# Reading a minibinder interface on a fungal STI1 domain-containing protein

An arginine stands out at this site: it follows two isoleucines in a loop near the end of the target chain, beside helices rich in glutamine and aliphatic side chains. The target is an STI1 domain-containing protein from Fungi incertae sedis, possibly just one domain of it, and the binder is a helical miniprotein of 82 residues.

Target sequence: MAVHEAEKDADRCIELDSTFVRGYIRKAAVQLIKREFTEAIDTLKLAQEHDKDGKCSREIQQQLMKAYSAMNPTGNGESQEEVLKRAAQDPEVQRILSDPVMQQILQQMQADPKAAQEHLKNPQVAANIRKLMSAGIIRMA

Starting binder: QSILEFFASFFAKAEKKSARFDKSSRRLIRKAQAALKKMKKDADDDEDAEDRREAIVFLFILWLYIMRIFRRLEEEEEEEEQ

The predicted pose of the binder on its target:
Amino acid sequence: MAVHEAEKDADRCIELDSTFVRGYIRKAAVQLIKREFTEAIDTLKLAQEHDKDGKCSREIQQQLMKAYSAMNPTGNGESQEEVLKRAAQDPEVQRILSDPVMQQILQQMQADPKAAQEHLKNPQVAANIRKLMSAGIIRMA
Amino acid sequence: QSILEFFASFFAKAEKKSARFDKSSRRLIRKAQAALKKMKKDADDDEDAEDRREAIVFLFILWLYIMRIFRRLEEEEEEEEQ
């Protein structure tokens, strides 16, 4: 049965209870299937705002990382080296990777890859990692 | 310079495991090792502060890329053992 019907159901859940965290998560899952990645990220941020107890925190972070990973362009015919060189010239990437705090965080993530979920709870760290993903430097999963 | 030693240790480990990597990734590891050698050799040049920053950023980018490959290989080993 179509993605359109799943979207209608998720929208109806949110209309009935705008604080229902799983309604937003369902909507974001549909948006990911439709490849509406920016919209899915916005929807998942609304889910975070309503998830005051943090009961859905792991699921929300996993869906955010799926959306950010899928936004990375993997252009046909472009080598990985060319992508990395272009990313190295991006001023925002340079700012992020020159920051000693971000350098420490990235090193900790190497030592304990499961710790990445804890660091992604910090909004500034999540935003920086999102930028690195959109530049093609990081692909999660 | 602890950051350079961190990279040297990491890329040496990656080279040791590089038989499991594709050809492009092995080439990038060798480029990272060459860049590290050059940076250790040129440590006292005063005009290359911007060049050192750019080289460090490039090494971090390569480190992130290779770290992703390590995680994928570890996941494949765990799945094969299940």

Every structure and outcome here comes from computation, with no assay behind it. The starting binder, for which the model finds no reliable pose, is the first lead. Each mutant is built on the current lead, and its replacements are kept only if predicted binding improves.

## F6I + F58R

For F6I + F58R, predicted binding is about steady. In the mutant, binder I6 on helix 1 lies against target Q107, and binder R58 on helix 3 against target L84, plausibly through its aliphatic stem. These contacts bring no clear gain, so neither replacement is kept.

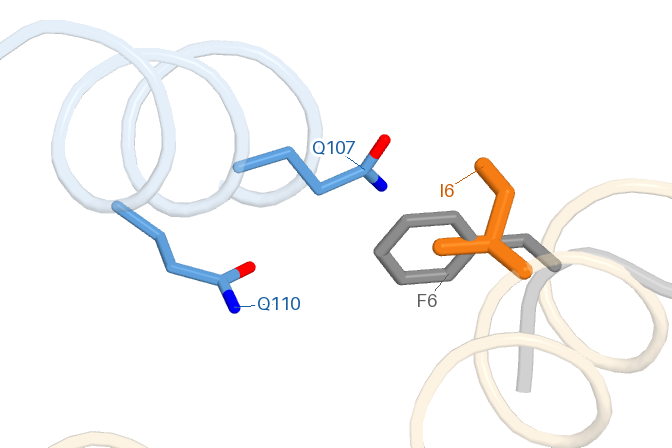
F6I near target Q107 and Q110, with the old side chain gray, the new one orange and target residues blue. Throughout, dashed lines are the polar contacts of just the one model drawn; the discussion ignores those that don't recur across predictions.

## L28K + I61V + L64A

The L28K + I61V + L64A mutant is predicted to underperform the current lead. Neither design docks convincingly, leaving no contacts to compare. Charging a helix 2 leucine and shortening two helix 3 side chains removes hydrophobic surface, which may be the cost.

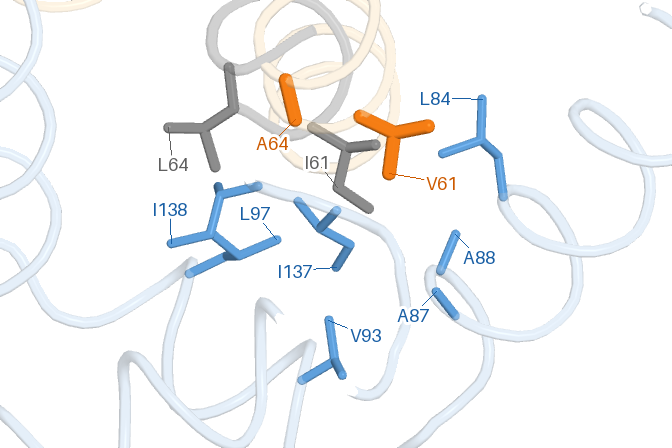
I61V and L64A near target L84, V93, L97, I137 and I138.

## K31E + L62A + Y65T

Introducing K31E + L62A + Y65T lowers predicted affinity. A charge reverses on helix 2 and two large side chains shrink on helix 3, but with no dependable pose on either side, contacts cannot tell us which matters.

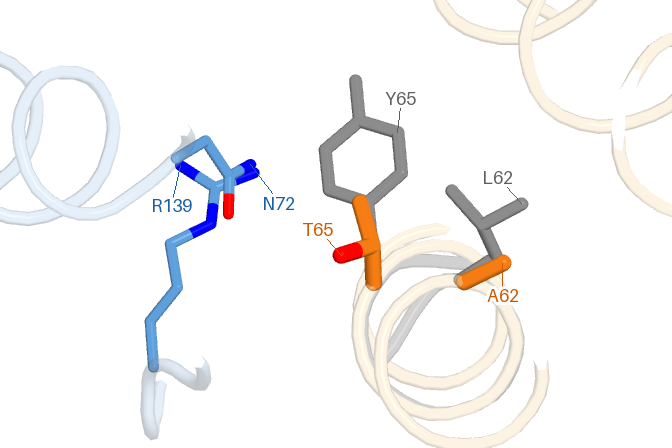
Y65T and L62A, with target N72 and R139.

## I3N + Y65F

The computed verdict on I3N + Y65F is an improved binder, and it becomes the current lead. A defined pose now appears. Binder N3 hydrogen-bonds to target Q103 and Q107, amide to amide, while binder F65 nestles against target Q80, V83, L84 and I137. Dropping the tyrosine hydroxyl plausibly suits that mostly nonpolar patch, although the two replacements share the credit.

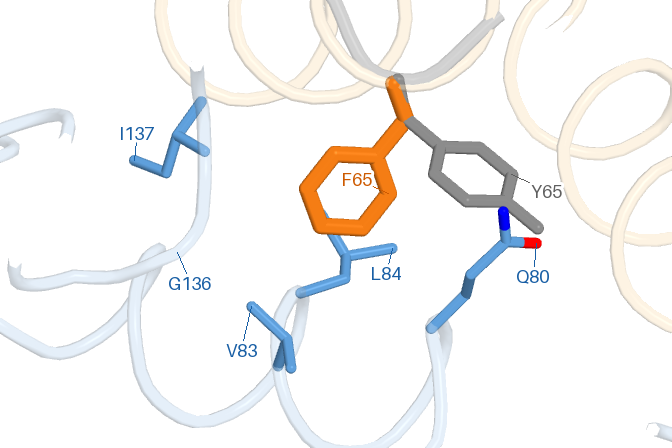
Y65F among target Q80, V83, L84 and I137.

## S24N + L64V

With S24N + L64V, the modelled grip is far looser than before. Binder S24, on helix 2, only grazes target Q80 in the lead, whereas binder L64 rests on target I137 and I138. The mutant has no reliable pose. The shorter, β-branched valine is the likelier cause, since it changes a substantial contact.

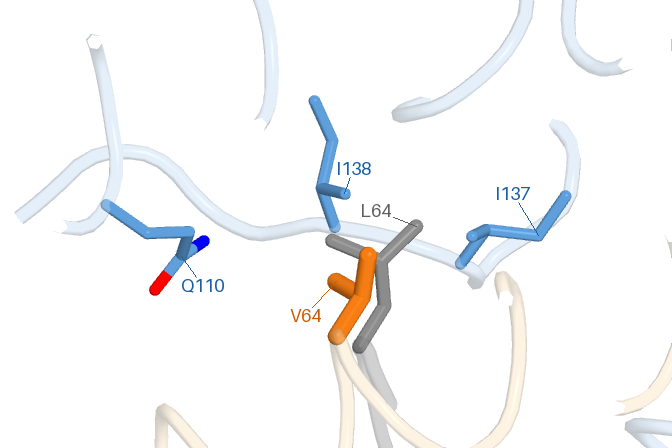
L64V beside target Q110, I137 and I138.

## D22R + L62V + R71L

For D22R + L62V + R71L, predicted binding is lower. In the lead, the binder's loop residue D22 brushes target Q80, L62 covers target L84, and R71 hydrogen-bonds to target Q110. Valine offers less reach and leucine cannot make that bond, but the whole pose becomes uncertain, so the causes cannot be separated.

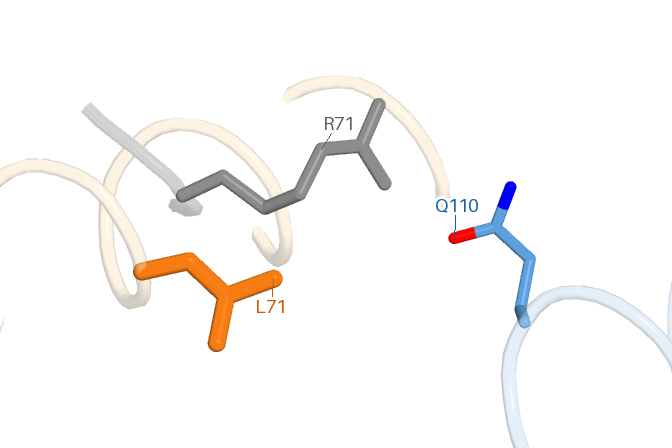
R71L beside target Q110.

## R27Y + R53N + L64M

The R27Y + R53N + L64M mutant falls short of the current lead in predicted binding. Binder position 27 trades a salt bridge with target E81 for simple packing, and position 53 loses target S98. Binder M64 keeps target I137 and I138 and also reaches L97, while binder L28 and F60 pick up target Q80 and L106, respectively. New contacts evidently do not guarantee a better interface.

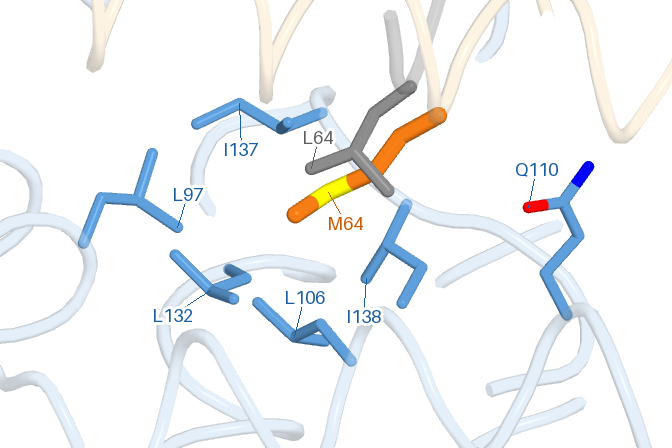
L64M among target L97, L106, I137 and I138.

## L62F + L64K

Introducing L62F + L64K sharply lowers predicted affinity, and no trustworthy pose remains. In the lead, these binder leucines meet target L84 and the target's I137–I138 pair, respectively. Lysine would bring a charge against two isoleucines, a probable penalty, and phenylalanine may add crowding.

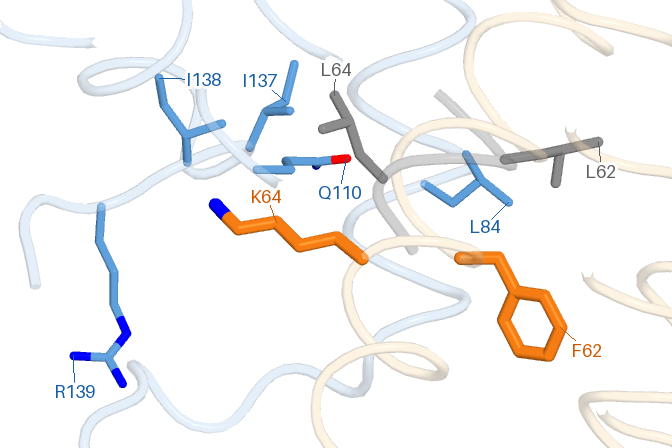
L64K and L62F near target L84, I137 and I138.

## F58T + L64I + F65D

F58T + L64I + F65D is computed to be an impaired binder, without a settled pose. All three binder positions make hydrophobic contacts in the lead: F58 with target L84, L64 with the isoleucine pair, and F65 with the patch around target V83. Aspartate seems especially ill suited, since burying a carboxylate costs its hydration.

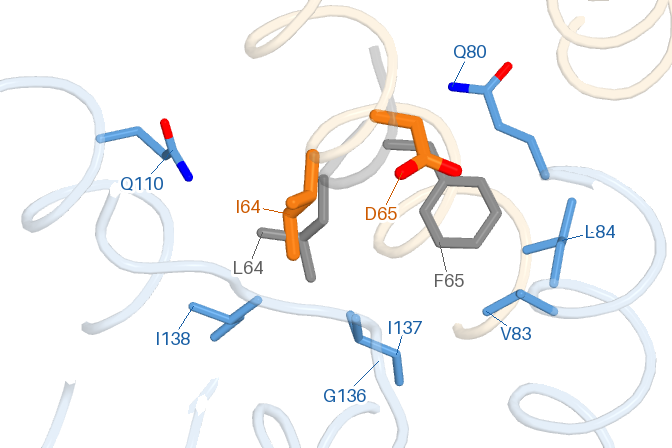
L64I and F65D near target V83, L84, I137 and I138.

## R53Y + F58W + R68K

R53Y + F58W + R68K leaves the predicted grip looser and the pose unresolved. In the lead, binder R53 touches target S98 and F58 touches target L84. Binder R68 hydrogen-bonds to the backbone of target G136 and lies against target R139 despite their like charges. Lysine retains that repulsion with fewer hydrogen-bonding options, though the two new aromatics could equally be responsible.

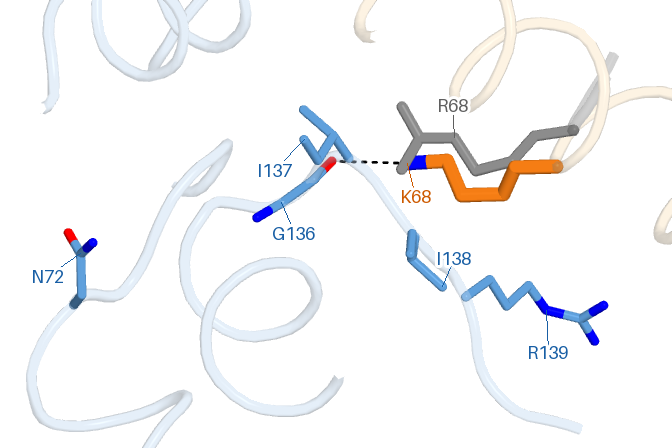
R68K beside target G136, I137, I138 and R139.

## S24D + W63F + R71Q

For S24D + W63F + R71Q, predicted binding is higher, making this the current lead. Binder position 24 still just grazes target Q80. The smaller ring of binder F63 keeps target L106 and Q110 but releases Q107, and binder F60 gains target L106.

Binder Q71 gives up the hydrogen bond to target Q110 and sits at the fringe of target R139, which now forms a salt bridge with binder E75. Removing a nearby positive charge may encourage that pairing, but no replacement is tested alone.

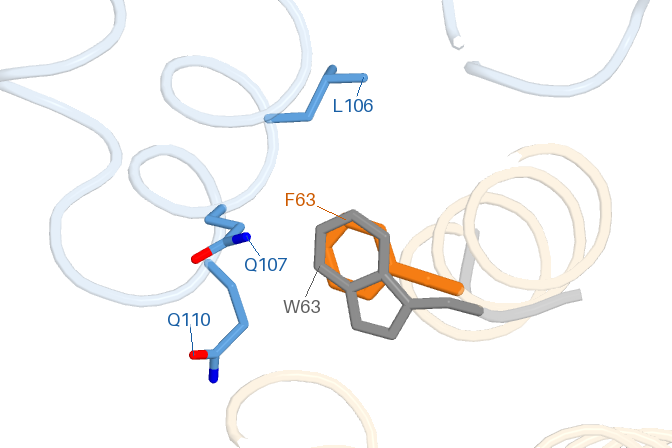
W63F beside target L106, Q107 and Q110.

## K13F + S25D + R68H

The K13F + S25D + R68H mutant roughly matches the current lead in predicted binding. Binder position 13 loses a faint touch on target Q110, while D25 turns a faint touch on target Q80 into a hydrogen bond. Binder H68 stays against target I138 and R139 but loses I137 and the G136 backbone bond. Gains and losses may cancel, and the lead stands.

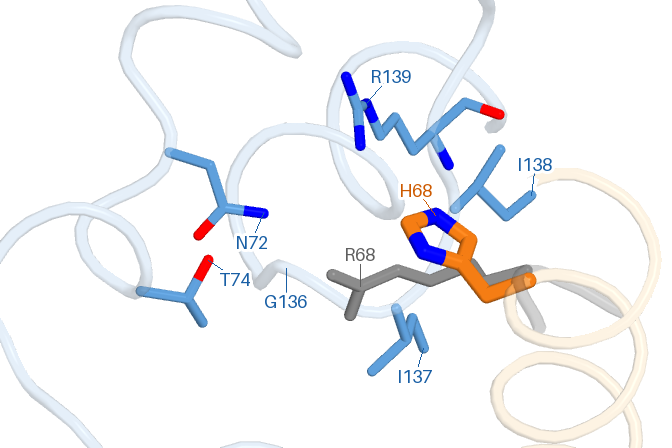
R68H beside target G136, I137, I138 and R139.

## N3L + L62P + L64D

Introducing N3L + L62P + L64D greatly reduces predicted affinity and leaves no credible pose. Each replacement has a chemical liability. Leucine cannot reproduce binder N3's hydrogen bonds to target Q103 and Q107, proline disrupts helix 3 where it meets target L84, and aspartate puts a charge where binder L64 meets target L106, I137 and I138.

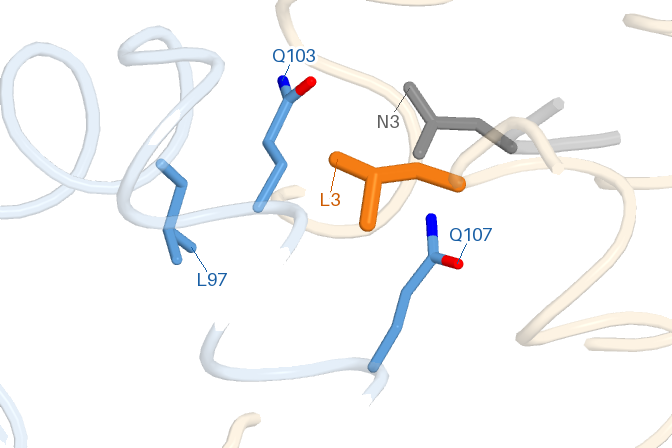
N3L near target L97, Q103 and Q107.

## F6T + M67H

The model judges F6T + M67H a weaker binder. Binder T6 exchanges the ring's packing on target Q107 and Q110 for a hydrogen bond to Q107, and binder H67 adds a hydrogen bond to its contact with Q110. Binder F58 and L64 gain contacts, but F10 loses target Q110 and F63 loses target L106. The new bonds apparently fail to repay the lost aromatic packing.

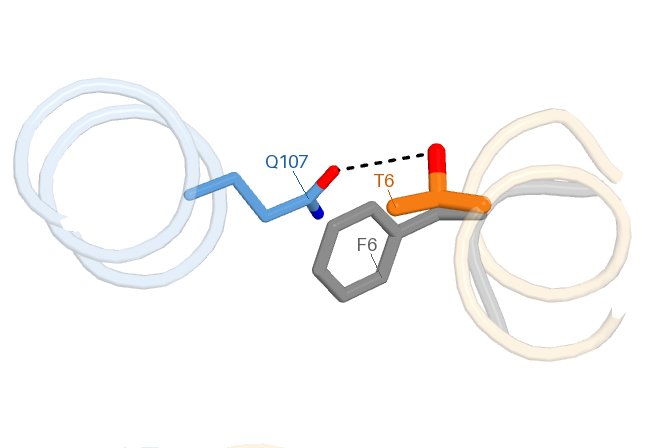
F6T beside target Q107.

## K31N + R53Y + F65I

With K31N + R53Y + F65I, the computed grip is much looser, and the pose is no longer defined. In the lead, binder K31 skims target E81 and L84, R53 touches target S98, and F65 spans target Q80, V83, L84 and I137. Isoleucine is hydrophobic but may not fill the space of a flat ring. R53Y has also appeared in an earlier setback, so it remains a suspect.

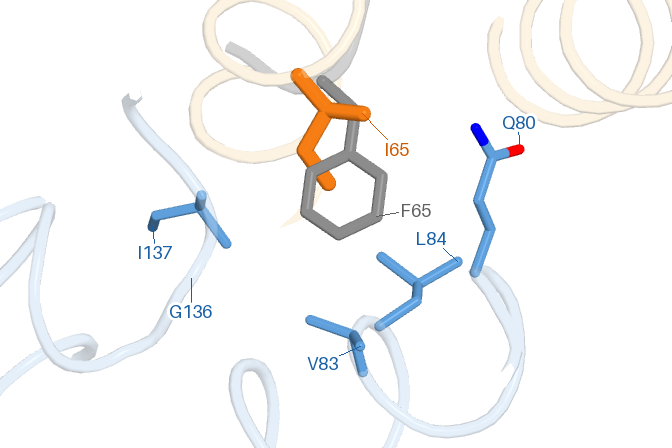
F65I among target Q80, V83, L84 and I137.

## F58W + F60P + R68Y

For F58W + F60P + R68Y, predicted binding is far lower, with no convincing pose. Binder F60 normally bridges target L97, Q103, L106 and Q107, and proline would both remove that ring and strain helix 3. Bulky aromatics at binder 58, by target L84, and 68, by the target's G136–R139 loop, may compound the loss.

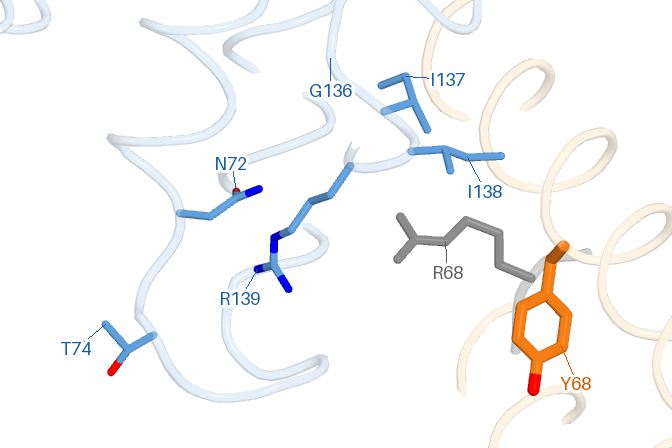
R68Y beside target G136, I137, I138 and R139.

## S25E + R27P

The S25E + R27P mutant is predicted to bind on a par with the current lead, which stays. Binder position 25 remains at the edge of target Q80, and P27 gives up the salt bridge to target E81. That bridge seems dispensable, and this part of helix 2 appears to tolerate even proline.

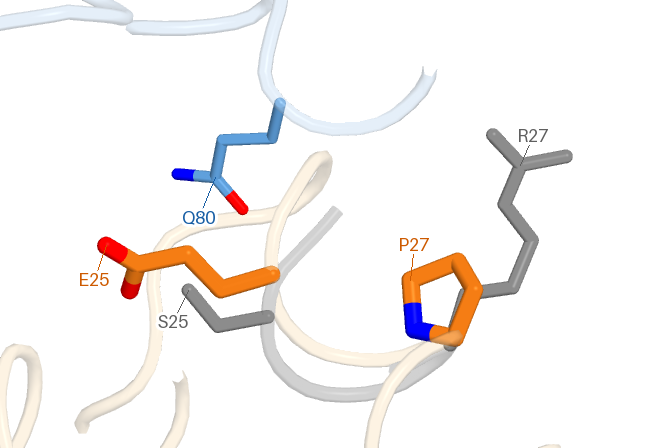
S25E and R27P, with target Q80.

## A12G + D42L + R68N

Introducing A12G + D42L + R68N raises predicted affinity, giving a new lead. Binder positions 12 and 42 make no lasting target contact before or after. Binder N68 lets go of target G136, I137 and I138, stays against R139, and hydrogen-bonds to its backbone. A neutral amide plausibly suits a neighboring arginine, although indirect effects of the other replacements cannot be excluded.

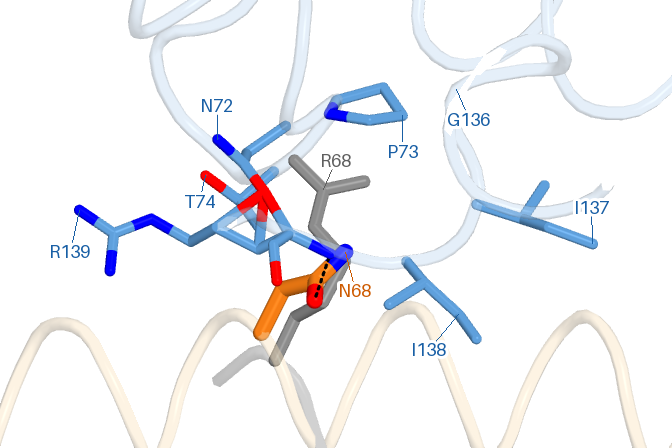
R68N beside target G136, I137, I138 and R139.

## L64V + F65Y

The computed verdict on L64V + F65Y is a severely impaired binder, with a shifted pose. Binder V64 still meets target I137 and I138 and adds L106, but Y65 retains only target Q80 and L84, losing V83 and I137. Despite new contacts from binder R27, L28 and M67, binder K31 leaves target L84, and R53 and V57 leave target S98. The restored hydroxyl may keep the ring from settling, though valine, also present in an earlier large drop, may contribute.

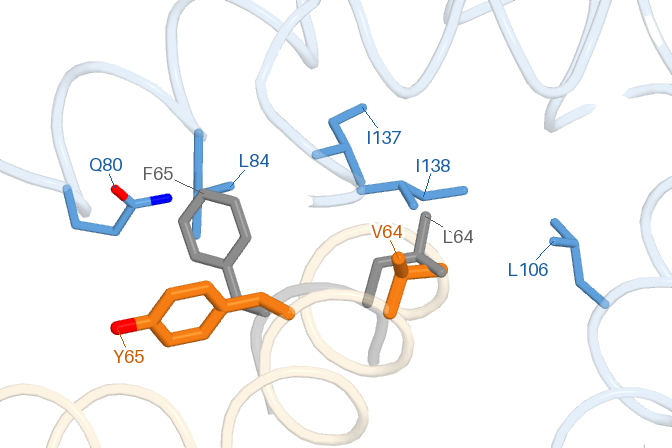
F65Y and L64V near target Q80, L84, L106, I137 and I138.

## The resulting design

The best design carries I3N + A12G + S24D + D42L + W63F + Y65F + R68N + R71Q. It is predicted to bind far better than the start, with a confidently modelled interface.

Final binder: QSNLEFFASFFGKAEKKSARFDKDSRRLIRKAQAALKKMKKLADDDEDAEDRREAIVFLFILFLFIMNIFQRLEEEEEEEEQ

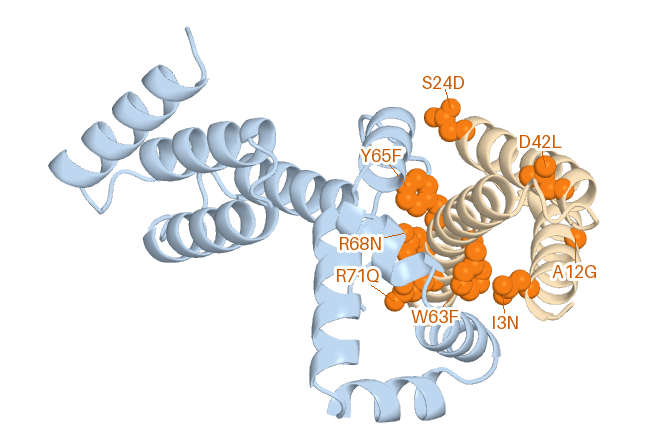
The whole final complex, with the target pale blue, the binder pale orange and side chains that differ from the start as orange spheres.

## What this target wants

The predictions favor a hydrophobic face on binder helix 3. V57, F60 and I61 gather around target L97, L62 covers target L84, L64 meets target I137 and I138, and F65 fills the patch around target V83. Leucine at 64 and phenylalanine at 65 look best: every mutant moving away from either fares worse, though always with other replacements present.

Along the target's Q103–Q110 stretch, the predictions favor an amide at binder position 3 for hydrogen bonding, with nonpolar cover from binder F6, F10, F63 and M67. Near target R139, they favor neutral polar side chains at binder 68 and 71 and an acid at 75. Binder positions 25 and 27 appear forgiving.

They disfavor charges at binder 64 or 65, proline within helix 3, and trading aromatic packing for isolated hydrogen bonds.